The target is a DUF211 domain-containing protein from Ignicoccus.

Target sequence: MGKIKRLLLDTLKPLKGLSIIDIAKEIVDMEGLGRVTIKVDEMDVETVTLSIIVEGDDIDFEKLKAALEERGVVIHSIDEVTAEKE

Starting nanobody, numbered sequentially along the chain: QVQLQESGGGLVQAGSSLRLACAATGSTSSIKSIGWYRQAPGKQRGMVAIIYSNGNTYYADSVKGRFTISRDNAKNTVYLQMNSLKPEDTATYYCHASSRDSSSPNNDKIFYWGQGTQVTVSS

Structure prediction before any mutation:
């Protein structure tokens, strides 16, 4: 069965709350992840949209989604997925 | 390249409805999202509603239950149905689209803006 190695996520979070620095540090510590890159795309009065690249050996998307949501980050779309054979 | 053209703005009384339209032309197959931002004089621009290519929609809290965003793919047009308008909704409404640059190594975001259409809601 193939393993997910990389995801590009289109996301949004409130301006208030955890910083993207803290989010990156906390998410990258999850089992199966090796790198998290967060790019600020746009800001408005209350929110920021983020492009998030997650890389790892076997990314569990549902756990990643839940962890991001706990930190105020809503996934709007999965824009890129890379999978590899075992 | 994507061009966006707004229509449907105007002056209405509080409690009325308006429908804004945003017609997209150009490289429209690369569009990931189309939506609406608004800006009142002396205020910062804020997101109103967005529809993604996967069909998901997102709304600012201030418009939930009153505004509905929809898409007609055959016409490459996105609509904002604005019901129960309030004076606080008075603003210039801008169509906004995003796409990904497939020629860039990380598929960077590209953004497009319309010229804006005025919505004025009198009490």
């Amino acid at each position: 069965m193939g393993k997910i190695k990389r995801l590009l996520l289109d996301t949004l979070k409130p301006l208030k709350g955890l910083s993207i620095i803290d989010i990156a540090k906390e998410i990258v510590d999850m089992e199966g992840l090796g790198r998290v890159t967060i790019k600020v795309d746009e800001m408005d009065v209350e929110t920021v949209t983020l492009s998030i690249i997650v890389e790892g050996d076997d990314i569990d998307f549902e756990k990643l989604k839940a962890a991001l949501e706990e930190r105020g980050v809503v996934i709007h779309s999965i824009d890129e997925v890379t999978a590899e054979k075992e | 390249q994507v061009q966006l053209q707004e229509s449907g703005g105007g002056l209405v009384q509080a409690g009325s409805s308006l429908r804004l339209a945003c017609a997209a032309t150009g490289s429209t197959s690369s569009i990931k999202s189309i939506g609406w931002y608004r800006q009142a004089p002396g205020k910062q621009r804020g997101m109103v509603a967005i529809i993604y290519s996967n069909g998901n929609t997102y709304y600012a809290d201030s418009v939930k239950g009153r505004f509905t965003i929809s898409r007609d793919n055959a016409k490459n047009t996105v609509y904002l149905q604005m019901n129960s308008l309030k004076p606080e909704d008075t603003a210039t409404y801008y169509c906004h689209a995003s796409s990904r640059d497939s020629s860039s190594p990380n598929n960077d975001k590209i953004f497009y803006w319309g010229q804006g259409t005025q919505v004025t809601v009198s009490s």

Every structure and every effect on binding described here is computed, not measured.

The first trial makes two mutations in the nanobody, S to G at position 30 in CDR1 and N to S at position 56 in CDR2. Predicted binding is sharply reduced, and the variant cannot be placed reliably on the target. S30 has no stable contact to lose and N56 only grazes target H76, so the contacts do not explain the drop. The starting design remains the current lead.

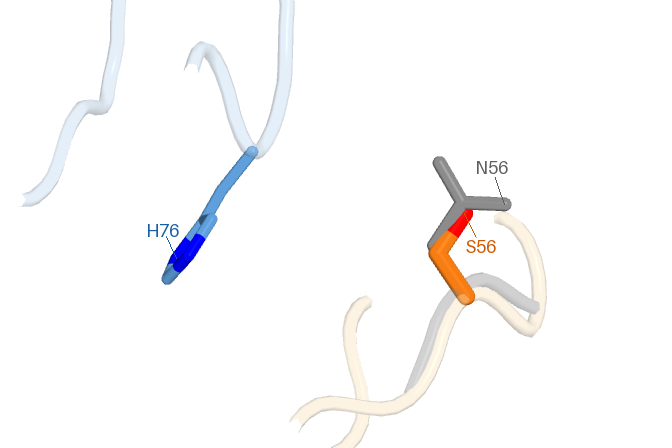
N to S at position 56 is overlaid on the earlier pose near target H76, with the old side chain gray, the new one orange and the target blue. Only one of the repeated predictions is pictured each time, with dashes for its possible hydrogen bonds; the description keeps to bonds found in a majority of the models.

Trial 2 pairs N to Q at position 54 in CDR2 with S to T at position 99 in CDR3, and predicted binding is essentially unchanged. N54 hydrogen-bonds to the backbone of target H76, whereas the longer glutamine bonds to target S77 and the backbone of I78. Position 99 makes no lasting contact either way. Binder K32 stops resting against target D79, which may offset the new bonds. Neither mutation is kept.

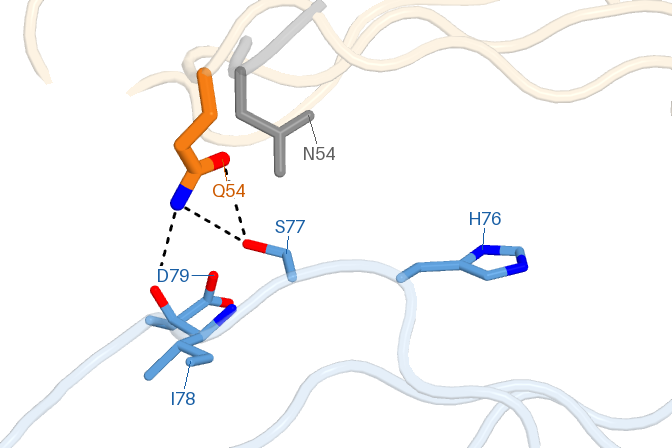
N to Q at position 54 is shown with target H76, S77, I78 and D79.

In trial 3, F to N at position 111 in CDR3 greatly reduces predicted binding. The phenylalanine ring lies against target D41 and E42, and with asparagine no dependable complex emerges. Even acidic residues offer carbon atoms for packing, and a small polar amide probably covers them poorly.

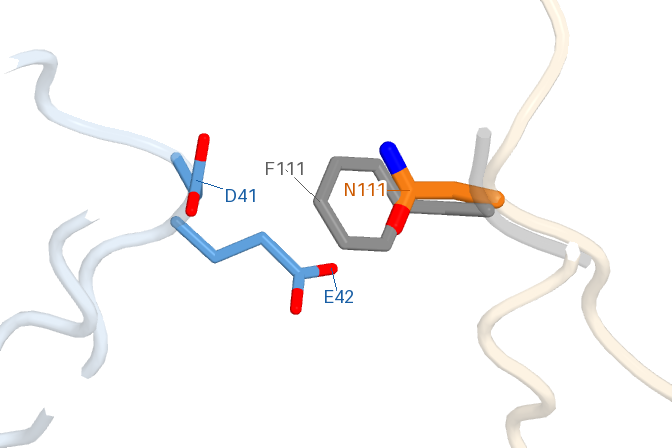
F to N at position 111 is overlaid on the earlier pose beside target D41 and E42.

Trial 4 changes N to T at position 56, and predicted binding is reduced. The faint contact with target H76 disappears. Nearby, binder Y52 loses its hydrogen bond to that histidine and its packing against target D10, while binder K32 trades packing for a salt bridge with target D79. Threonine branches close to the backbone and may disturb how CDR2 sits.

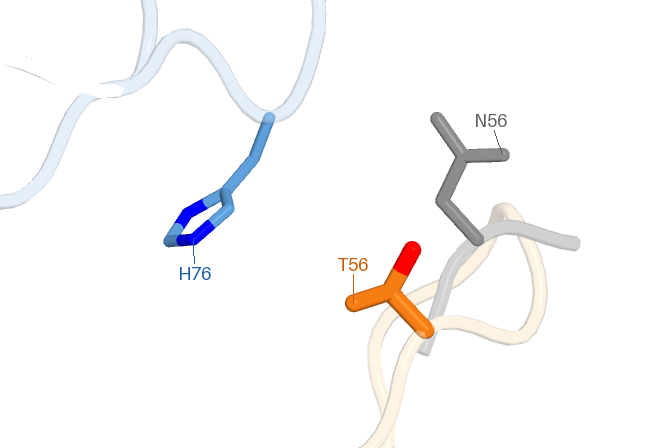
N to T at position 56 appears beside target H76.

Trial 5 combines R to K at position 100 with K to G at position 109, both in CDR3. Predicted binding is reduced severely, leaving no credible binding arrangement. In the current lead, R100 lies against target L8, hydrogen-bonds to S51 and forms a salt bridge with D79, while binder K109 pairs with target D10 and D41. Glycine removes a positive charge from this acidic surface, and lysine lacks arginine's broad hydrogen-bonding head. Either loss could be responsible.

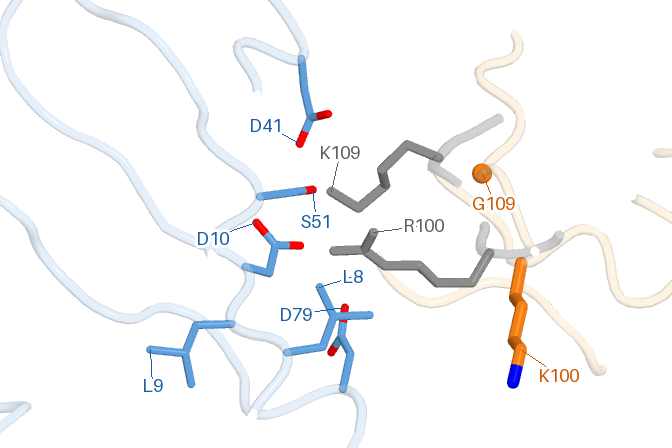
R to K at position 100 and K to G at position 109 are overlaid on the earlier pose near target L8, D10, D41, S51 and D79.

With N to D at position 54 and Y to H at position 58, both in CDR2, trial 6 reduces predicted binding. D54 gives up the bond to the backbone of target H76, perhaps because aspartate lacks the amide's hydrogen-bond donor. H58 still touches target H76 and adds L12, but binder Y52 loses its packing against target D10. The two mutations' effects cannot be separated.

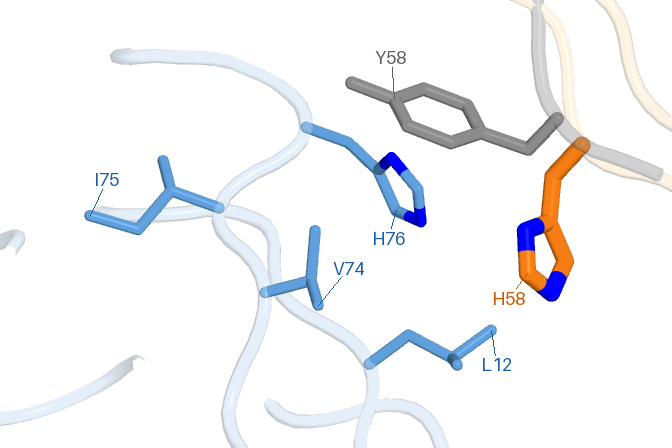
Y to H at position 58 is drawn with target L12, V74, I75 and H76.

Trial 7 introduces Y to Q at position 52 in CDR2 and F to W at position 111. Predicted binding is strongly reduced, and the nanobody's placement becomes uncertain. Y52 hydrogen-bonds to target D10 and H76 and lies against both, as well as S77. Glutamine may not replace that broad ring, and tryptophan may be too bulky beside target D41 and E42.

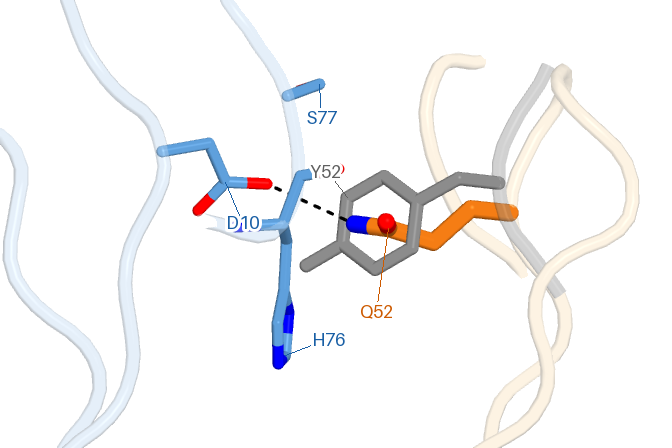
Y to Q at position 52 is shown with target D10, H76 and S77.

Trial 8 brings Y to N at position 52 and R to V at position 100, and again predicted binding is greatly reduced. No trustworthy complex is available to inspect. Both mutations shorten well-connected side chains, and valine cannot form arginine's salt bridge with target D79, so both plausibly contribute.

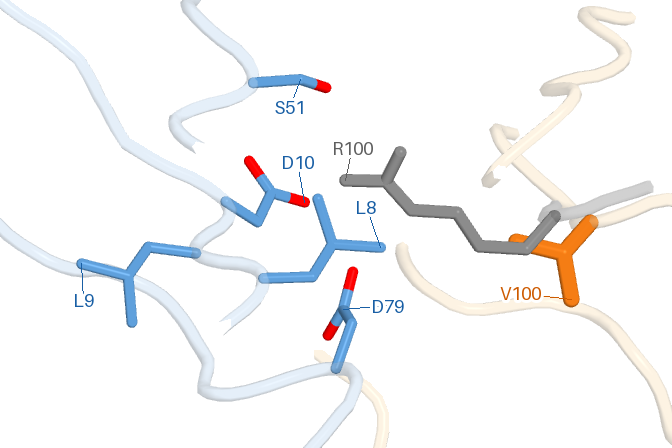
R to V at position 100 is overlaid on the earlier pose near target L8, L9, D10, S51 and D79.

In trial 9, CDR3 receives S to T at position 98 and F to I at position 111. Predicted binding is improved. Position 98 has no stable target contact before or after. I111 stays against target E42 but leaves D41, and binder N54 loses its bond to the backbone of target H76, so the contacts do not account for the gain. Alongside the asparagine and tryptophan variants, this suggests that position 111 suits a moderately sized hydrophobic residue, although T98 may contribute. Both mutations enter the current lead.

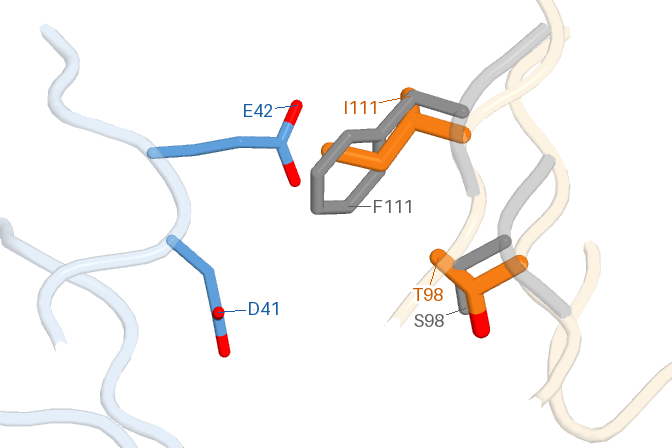
F to I at position 111 and S to T at position 98 appear with target D41 and E42.

Trial 10 tests I to T at position 34 in CDR1 and S to T at position 102 in CDR3, leaving predicted binding about unchanged. Neither position engages the target consistently with either side chain, which may explain the tolerance. The current lead stays as it is.

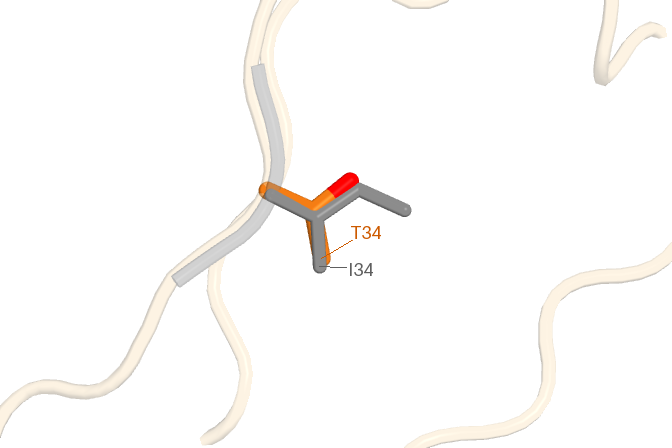
I to T at position 34 is shown with no target residue close enough to draw.

Trial 11 alters neighbors in CDR2, N to S at position 56 and T to H at position 57, and improves predicted binding. S56 hydrogen-bonds to target H76, which asparagine only brushes, and H57 now touches it lightly. Binder M47 and Y58 settle against target L12, and binder N54 regains its bond to the target backbone. Binder Y52, however, loses its hydrogen bonds and its packing against target D10. The loop appears to reseat, though neither mutation can be credited alone. Both are carried forward. Since S56 is acceptable here, the drop in trial 1 may reflect G30 or the different surrounding sequence.

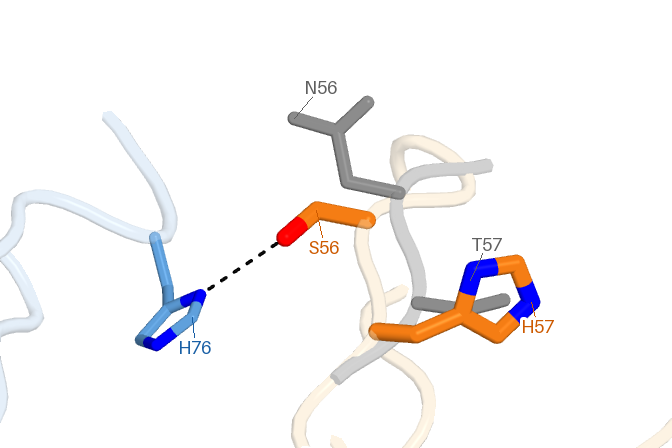
N to S at position 56 and T to H at position 57 are drawn beside target H76.

Trial 12 makes N to Q at position 54 on its own. Predicted binding is improved, and Q54 joins the current lead. Instead of bonding to the backbone of target H76, the amide bonds to target S77 and the backbone of I78, and the side chain rests against S77. Binder S56 also gains packing against target H76. One extra methylene probably lets the amide reach along this strand. The same mutation is neutral in trial 2, with T99 and an earlier lead, so its value seems to depend on context.

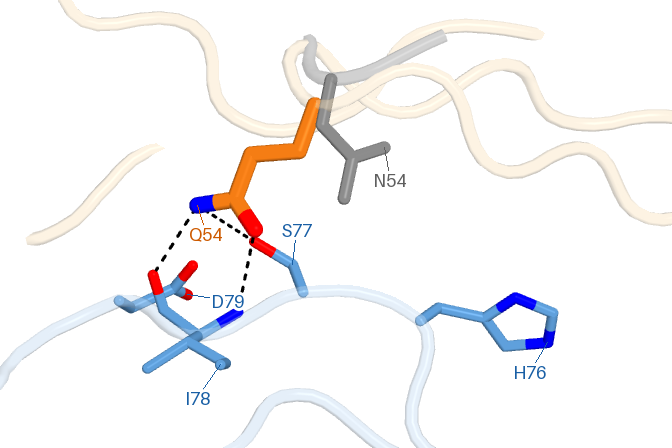
N to Q at position 54 appears alongside target H76, S77, I78 and D79.

In trial 13, the single mutation R to K at position 100 reduces predicted binding drastically. The variant has no reliable docked position, so positive charge alone is evidently insufficient. Arginine's flat guanidinium group can probably engage target S51 and D79 together while the side chain covers L8, a geometry lysine would struggle to match.

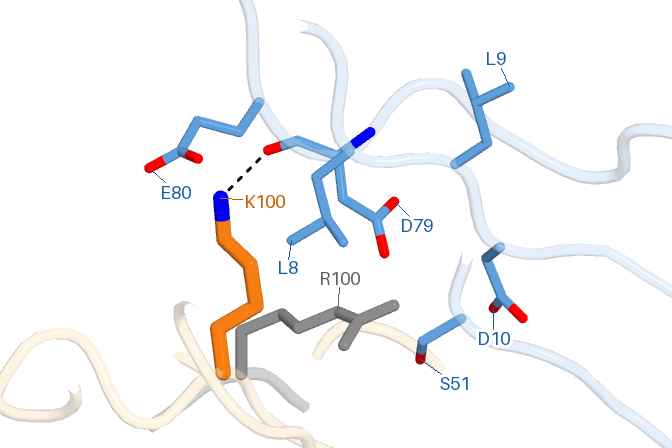
R to K at position 100 is shown among target L8, L9, D10, S51, D79 and E80.

Trial 14 joins Q to W at position 54 with D to E at position 108 in CDR3. Predicted binding is reduced by a wide margin. Tryptophan still touches target S77 but loses glutamine's hydrogen bonds, while E108 preserves the salt bridge to target K39. Binder Y52 and Y58 gain contacts, whereas binder K32, M47 and S56 lose some. The lost polar bonds are a plausible cause, but the longer acid is not ruled out.

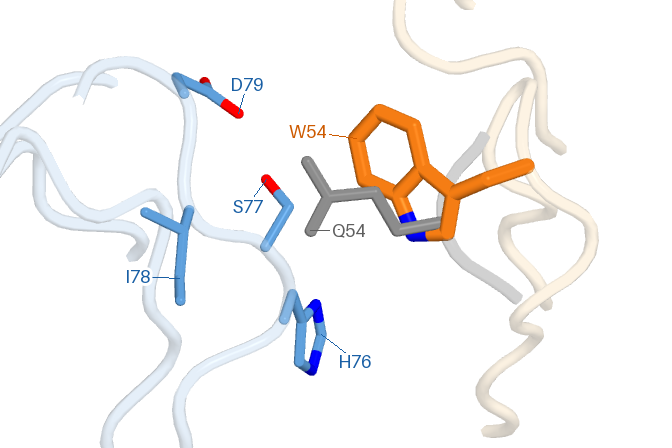
Q to W at position 54 is drawn with target H76, S77, I78 and D79.

Trial 15, Y to R at position 58 plus N to S at position 107 in CDR3, sharply reduces predicted binding. R58 keeps contact with target L12 and adds H76, and S107 retains a hydrogen bond to target E80. The losses lie elsewhere: binder M47 leaves target L12, and binder S56 loses its hold on target H76. Arginine may be displacing its neighbors, though its effect is not isolated.

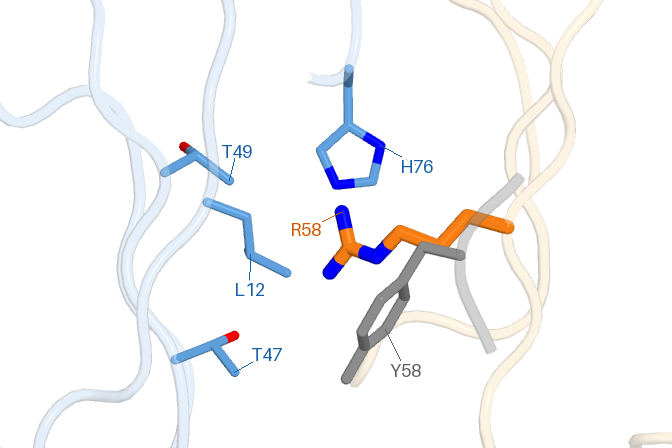
Y to R at position 58 appears with target L12, T47, T49 and H76.

In trial 16, the mutations are Y to H at position 52 and N to Y at position 107, and predicted binding is much reduced. H52 adds a hydrogen bond to target H76, but binder S56 exchanges its contacts there for a backbone bond. Y107 lies against target E80 without asparagine's hydrogen bond, and binder K32 loses its packing against target D79. The new bonds apparently fail to make up for those losses, and neither mutation is kept.

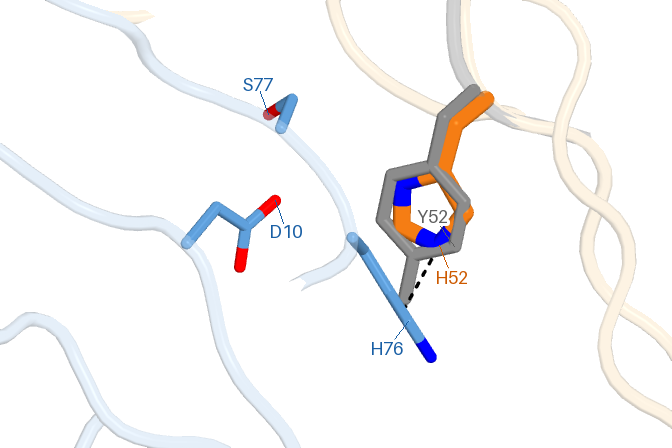
Y to H at position 52 is shown near target D10, H76 and S77.

The best design overall comes from trial 12, with predicted binding greatly improved over the start and a confidently modelled interface. It carries N to Q at position 54, N to S at position 56, T to H at position 57, S to T at position 98 and F to I at position 111.

Final sequence: QVQLQESGGGLVQAGSSLRLACAATGSTSSIKSIGWYRQAPGKQRGMVAIIYSQGSHYYADSVKGRFTISRDNAKNTVYLQMNSLKPEDTATYYCHATSRDSSSPNNDKIIYWGQGTQVTVSS

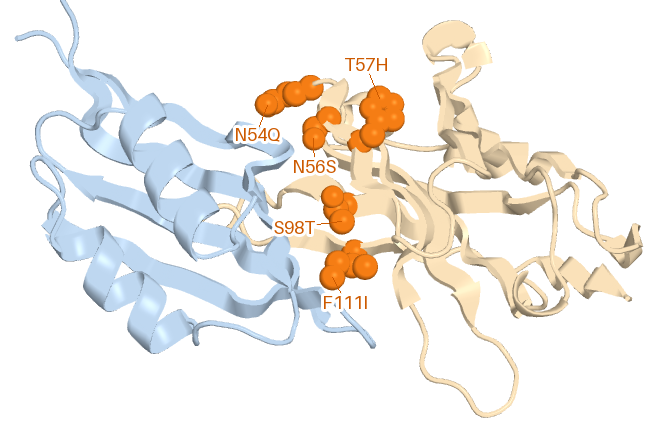
The whole final complex shows the target in pale blue, the binder in pale orange and the mutated side chains as orange spheres.

The predictions favor a CDR3 that complements the target's largely acidic strands. The clearest requirement is arginine at binder position 100, facing target L8, S51 and D79. Around it, the modelled interface pairs binder K109 with target D10 and D41, binder D108 with target K39, and binder H96 and N107 with target E42 and E80 respectively, although none of these is tested alone. Position 111 appears to need a medium-sized hydrophobic side chain against target E42.

In CDR2, the predictions favor hydrogen bonds along target H76 to I78, supplied by glutamine at position 54 and a small serine at 56, accompanied by H57. Binder Y52 covers target H76, while binder Y58 and framework M47 cover target L12. They argue against lysine at 100, asparagine at 111 and threonine at 56 and, less certainly because the mutations come in pairs, against replacing either tyrosine, removing the charge at 109, or placing tryptophan at 54 or 111.